# Mutational analysis of a minibinder against a Flavobacterium NlpE-domain protein

The site on the target, an NlpE N-terminal domain-containing protein from Flavobacterium, poses a mixed chemical problem. Its strands carry aromatic and aliphatic side chains close to lysines and glutamates, so a binder must cover nonpolar surface while accommodating charges that are costly to strip of water.

Target sequence: MKKIILFLLLSVSLYAQEQVFNVQRYCIDEQPFRQGECNVAGNEYSFVFLDTQKHTVVFFLTATKMKYKIVESGVFAPDRNYTFYILENEKGQVTMRINKQHTKIEFMYPNTHIYLTVGKSTKAVHYE

Starting 68-residue minibinder: VSLLRPVDEDDEREVELDGKRYTVAVVEDEDTGRRYLVFRDEDGRVVNDFFNLVRRPTRRLRRILRRL

Predicted complex (target, then binder):
Amino acid sequence: MKKIILFLLLSVSLYAQEQVFNVQRYCIDEQPFRQGECNVAGNEYSFVFLDTQKHTVVFFLTATKMKYKIVESGVFAPDRNYTFYILENEKGQVTMRINKQHTKIEFMYPNTHIYLTVGKSTKAVHYE
Amino acid sequence: VSLLRPVDEDDEREVELDGKRYTVAVVEDEDTGRRYLVFRDEDGRVVNDFFNLVRRPTRRLRRILRRL
Repeated sequence: MKKIILFLLLSVSLYAQEQVFNVQRYCIDEQPFRQGECNVAGNEYSFVFLDTQKHTVVFFLTATKMKYKIVESGVFAPDRNYTFYILENEKGQVTMRINKQHTKIEFMYPNTHIYLTVGKSTKAVHYE
Repeated sequence: VSLLRPVDEDDEREVELDGKRYTVAVVEDEDTGRRYLVFRDEDGRVVNDFFNLVRRPTRRLRRILRRL
């Protein structure tokens, strides 16, 4: 009994966890340096998966899946309420930032910004 | 008759919606090349009809996402 209970506690502690953010609304600004307002918005099912142990972000925006490696992260100096992540794939780099309340996620591509309102994250305890 | 093929088997993910667990995946219609977000329940059944997707992505959204 005691060994089984200890093993279960250790198993929970040792599992790599992926945070899953359910997107409630997305808001896309195709001209972030000129307008500063979204010109495409919606609420179709979308998700952000953040795994800081595997250094990956997977972003499902509707039926489009975008996979990234995390190459750098830290406190966002201009606004310490955000953590930034420098993401990279075969097309280049994008900056993602998440606020401390985990209610907002932003993806800043060179010519397109995507602003997400997200619900409370859930933890995935398994990898597929 | 269209066949739906998983785009990437290793990137299926589990999500929780309203207290229930689902697997989400992107699948591709082999005849048209169109991609769909598919939800499966714990029994492996496709349950997309129960989610009542509010709207399809617009042509403009698809165009934007191809450029990212």

All structures and outcomes here are computational predictions, plausible but not verified by experiment. Each design mutates the parent sequence, the best binder up to that point, and replaces it only by ranking better.

## R13→F + Y36→F + L37→R

This design ranks worse than the start and cannot be placed reliably on the target. Originally, binder R13 forms a salt bridge with target E18, Y36 is peripheral, and L37 lies against target Y45 and F60. Losing the bridge or putting a charge among those rings could be responsible.

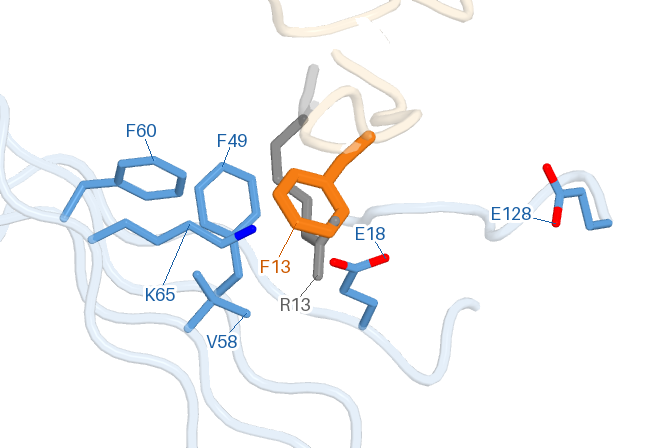
R13→F near target E18, F49 and F60, with the old side chain gray, the new one orange and target residues blue. Each close-up shows one of several predicted models, with close polar atoms joined by dashes; a bond that most other predictions lack is treated as absent in the text.

## F51→L

F51→L leaves the ranking essentially unchanged. The phenylalanine rests on target Y45, whereas leucine makes no lasting contact, so this aromatic pairing appears dispensable.

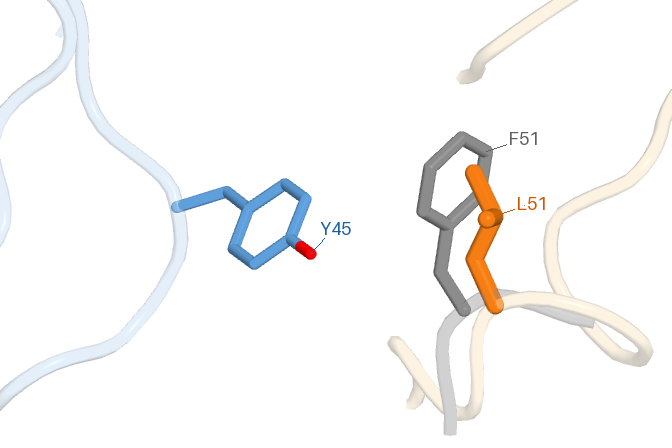
F51→L beside target Y45.

## R13→Q + E16→Q + F51→L

The combination is predicted to bind worse, and its position is uncertain. In the parent sequence, R13 pairs with target E18 and covers F49 and F60, while the binder's E16 backbone hydrogen-bonds to target N22. Since F51→L alone is neutral, the glutamines are the likelier cause.

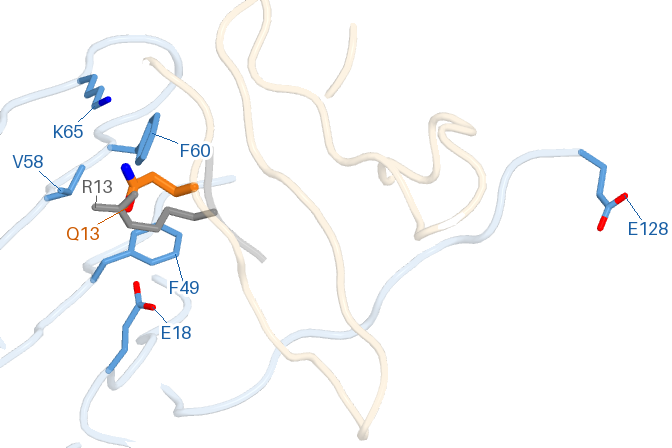
R13→Q near target E18, F49 and F60.

## R13→Y

R13→Y ranks far better and gives the new parent sequence. Tyrosine gives up the salt bridge to target E18, keeps F49 and F60, and adds V58 and K65. Its ring probably covers this nonpolar patch better than a flexible, charged arginine, enough to outweigh binder D11 also losing contacts with target K65 and K67.

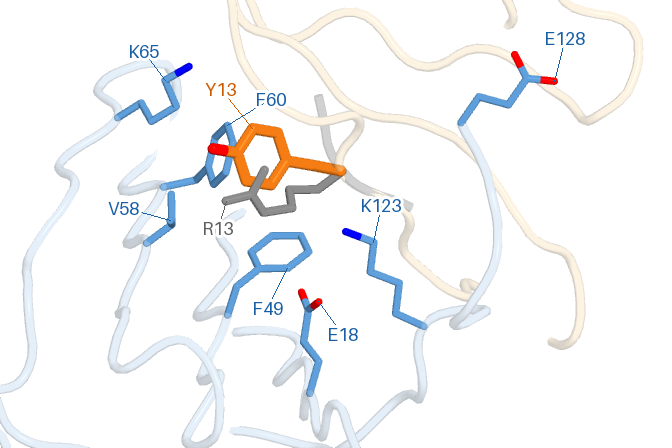
R13→Y among target E18, F49, V58, F60 and K65.

## E14→V + R35→L + R60→K

Predicted binding is far worse, and the binder shifts. Positions 14 and 35 only graze the target before and after. Binder K60 still touches target V40 and hydrogen-bonds to the N39 backbone, but lacks arginine's salt bridge to E30, a plausible though unisolated cause.

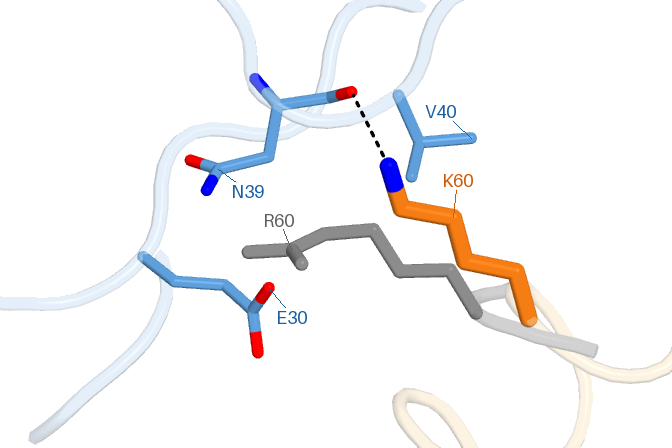
R60→K with target E30, N39 and V40.

## D10→Y + F39→Y + R60→K

This design ranks far worse, with no dependable binding geometry. It removes an acid paired with target K65, adds a hydroxyl to a ring lying on target Y45 and F47, and replaces an arginine paired with target E30. Any of these could contribute.

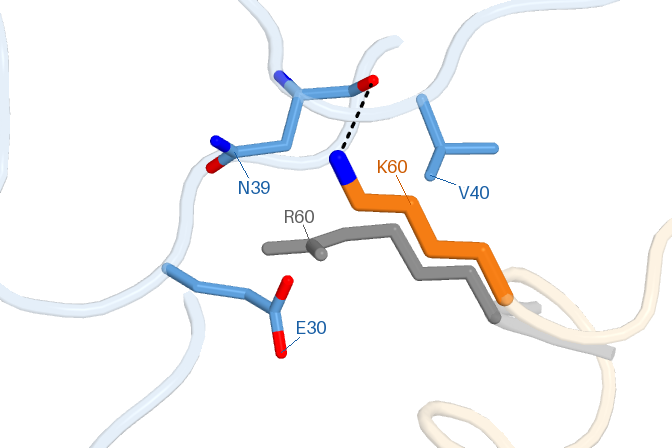
R60→K near target E30, N39 and V40.

## D8→L + V24→T + I64→V

These mutations rank far worse and leave the binder's placement unresolved. Leucine cannot reproduce the salt bridge from binder D8 to target K65, and valine shortens a side chain that reaches target I28, E30 and V40. Both seem costlier than altering the binder's marginal V24, although their effects are not separated.

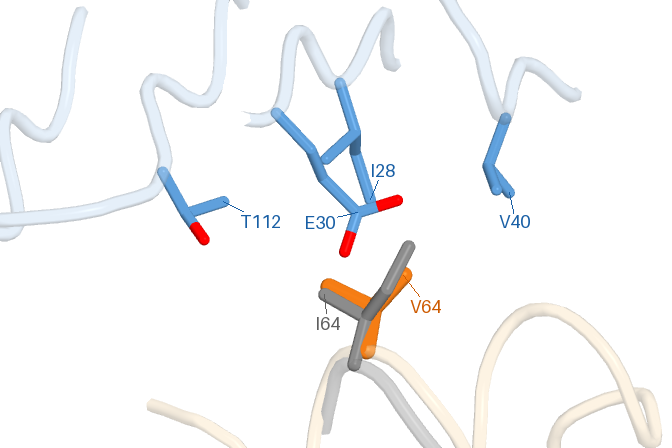
I64→V with target I28, E30 and V40.

## Y13→Q + P57→S + R67→H

The design is predicted to bind far worse. Binder Q13 retains target F49 and F60 but loses V58 and K65, and binder H67 forfeits the salt bridge to target E30. A new hydrogen bond from S57 to target T62 apparently fails to compensate.

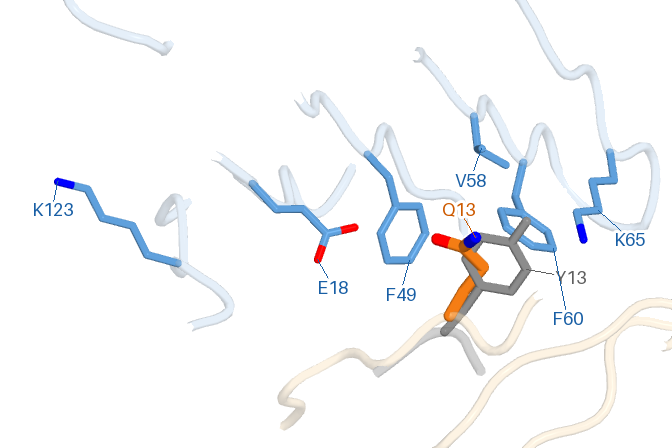
Y13→Q among target F49, V58, F60 and K65.

## D11→G + Y13→F + F39→Y

The result ranks far worse. Binder F13 trades target V58 and K65 for F47, while binder Y39 keeps its predecessor's partners and G11 has no steady ones. The backbone hydrogen bond from E16 to target N22 also disappears, suggesting a disturbance of the binder's loop and adjoining strand.

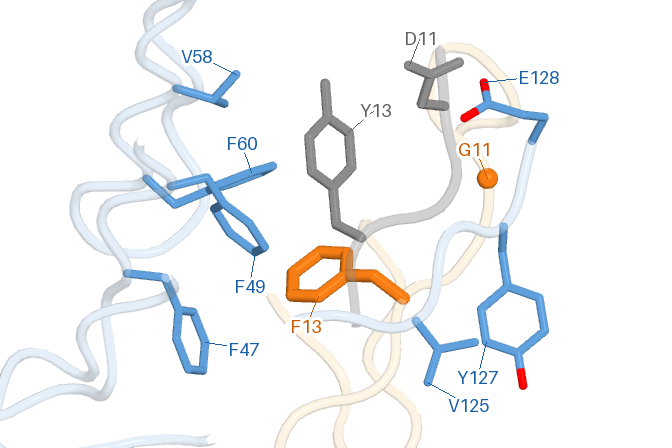
Y13→F and D11→G near target F47, F49, V58 and F60.

## L37→R

On its own, L37→R ranks far worse, and no convincing complex emerges. Leucine sits against target Y45, F60, T62 and A63, where arginine would probably bury a bulky charge with no acidic partner. This may also explain the first design's outcome.

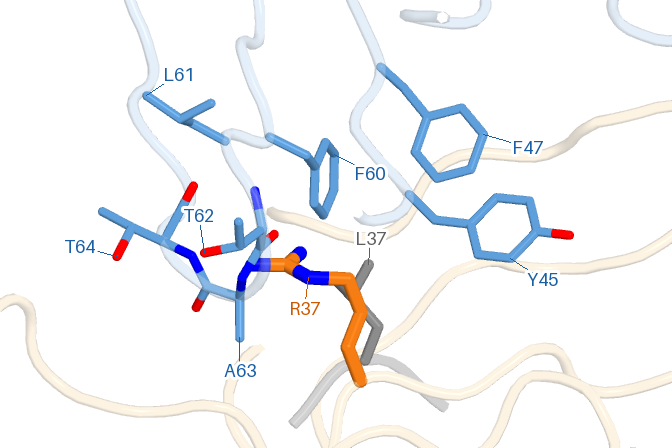
L37→R laid onto the earlier design's pose, among target Y45, F60, T62 and A63.

## E16→T

E16→T ranks about level with the parent sequence. Both residues hydrogen-bond to target N22 through the backbone, which presumably makes the side chain unimportant to this contact.

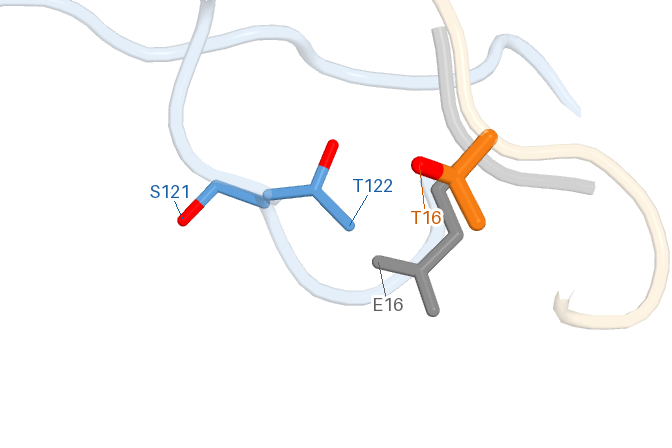
E16→T beside target S121 and T122.

## D10→A + Y13→W + E16→M

Together these are predicted to bind worse. Tryptophan keeps tyrosine's partners and adds target H126, and binder M16 preserves the backbone bond. However, binder positions 8 and 10 both lose their salt bridges to target K65. Although D11 gains one, the disrupted acidic loop may outweigh the larger ring's reach.

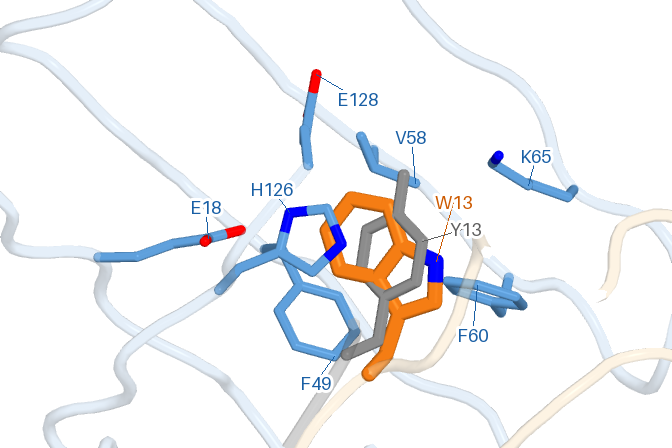
Y13→W with target F49, V58, F60, K65 and H126.

## R55→N + L65→A + R66→E

The ranking hardly moves, so the parent sequence stays. Binder A65 keeps target T64 but releases target L61, which the binder's own L61 now touches. Position 55 remains unengaged, and E66 makes a backbone hydrogen bond to target K91. Gains and losses seem to cancel.

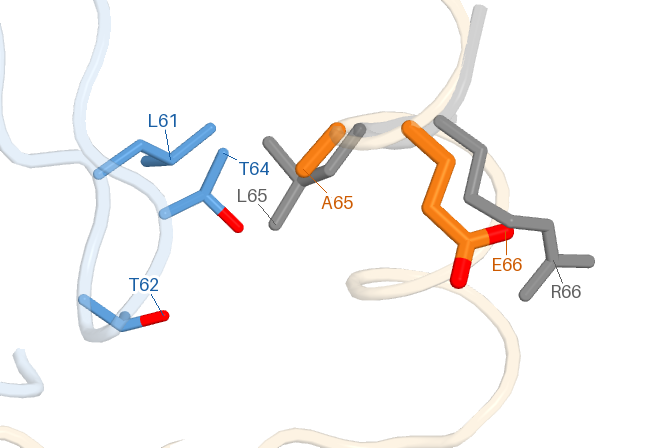
L65→A and R66→E, with target L61, T62 and T64.

## E14→P + V54→K + L65→A

This design ranks better, and all three mutations are carried forward. Where glutamate only skims the surface, binder P14 settles against target A124, V125 and H126. Binder K54 has no stable partner, and A65 again keeps only target T64. Proline's compact, nonpolar ring is the likeliest contributor, though it is not tested alone.

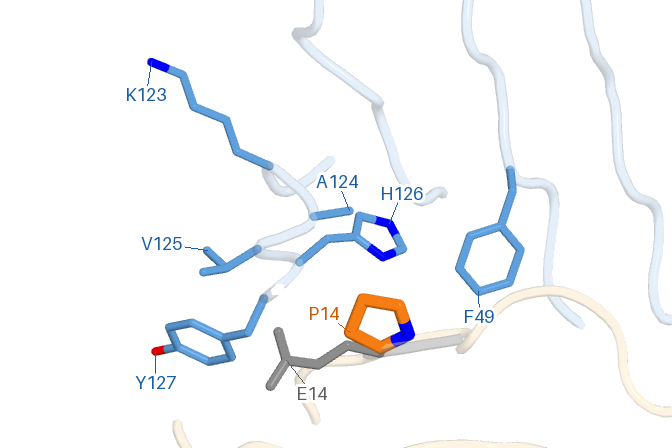
E14→P beside target A124, V125 and H126.

## L4→F + V26→I + R55→N

Predicted binding is better, making this the parent sequence. With one more carbon, binder I26 keeps target F60 and A63 and extends to T64 and K65. Binder F4 and N55 make little or no contact, so fuller packing at position 26 is a reasonable but unproven explanation.

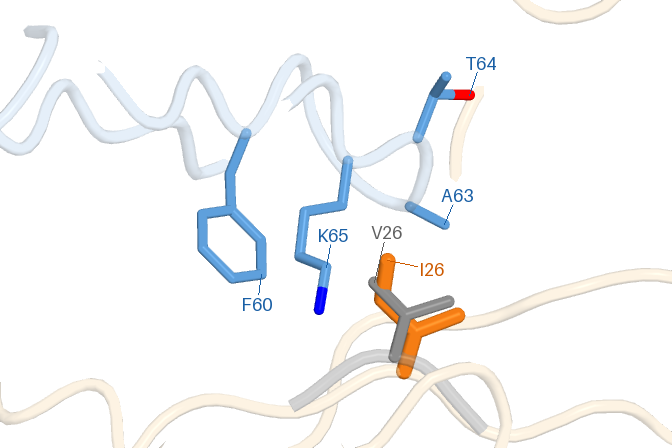
V26→I with target F60, A63, T64 and K65.

## Y13→F + R21→K + T58→S

This set ranks worse. Binder F13 touches the same residues as tyrosine, and position 58 stays marginal. Binder K21 still meets target Y127 but lacks arginine's hydrogen bond, and the bridge from D10 to target K65 is lost. Polar details, possibly including the tyrosine hydroxyl, appear to matter.

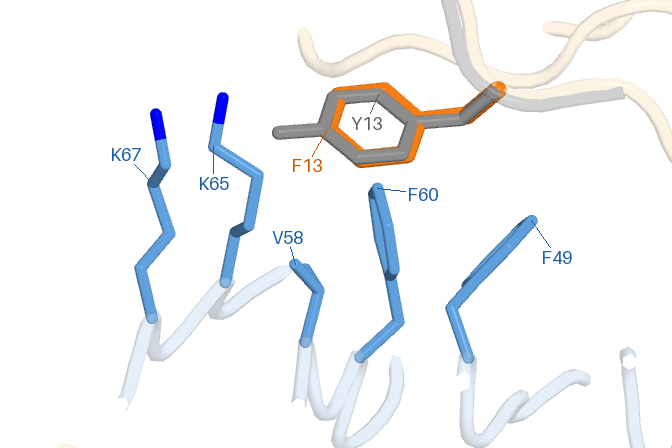
Y13→F among target F49, V58, F60 and K65.

## D8→Y + D10→S + R66→P

The design is predicted to bind far worse. Binder Y8 and S10 disengage, removing salt bridges to target K65 and K67. Position 66 remains barely involved, but proline may distort the binder's helix, where R60 loses its bridge to target E30. Either disruption could explain the drop.

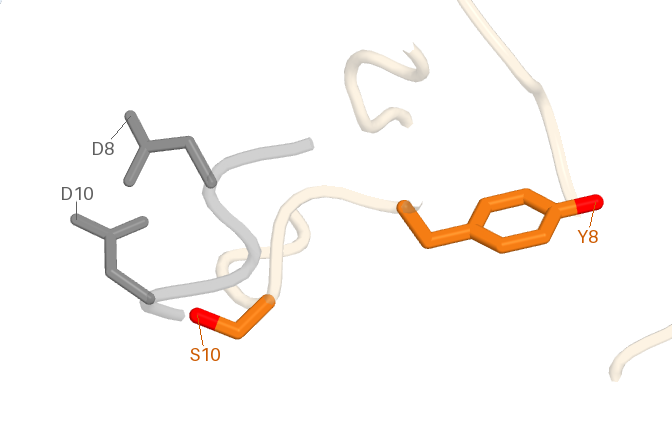
D10→S and D8→Y, with the old binder laid onto the new pose.

## The resulting design and what the predictions favor

The best design carries L4→F + R13→Y + E14→P + V26→I + V54→K + R55→N + L65→A. It ranks far better than the start, and its interface is modelled with confidence.

Final sequence: VSLFRPVDEDDEYPVELDGKRYTVAIVEDEDTGRRYLVFRDEDGRVVNDFFNLKNRPTRRLRRIARRL

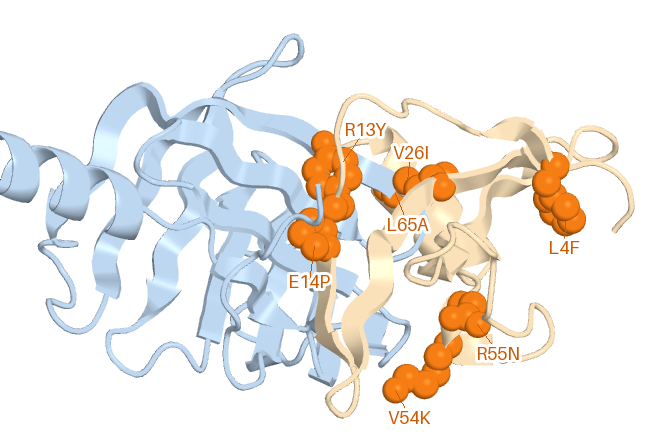
The final complex, with the target pale blue, the binder pale orange and side chains that differ from the start as orange spheres.

The predictions favor a largely nonpolar center over target Y45, F47, F49 and F60, supplied by binder Y13, V15, L17, V24, I26, L37 and F39. Tyrosine at 13 is the only gain isolated by a single mutation. Proline at 14 and isoleucine at 26 extend the packing, with support only from combined mutations.

Around this center, they favor complementary polar groups: binder D8 and D10 for the target's K65 and K67 pair, R60 and R67 for target E30, and R21 for target Y127. Binder L61, I64 and L68 add aliphatic contacts with target Y26, I28 and M66, respectively. Binder positions 16, 51 and 65 tolerate smaller side chains.

The clearest thing to avoid is arginine at binder position 37. Designs that replace Y13, the acids at 8 and 10, or the arginines facing target E30 also consistently rank worse, though always alongside other mutations.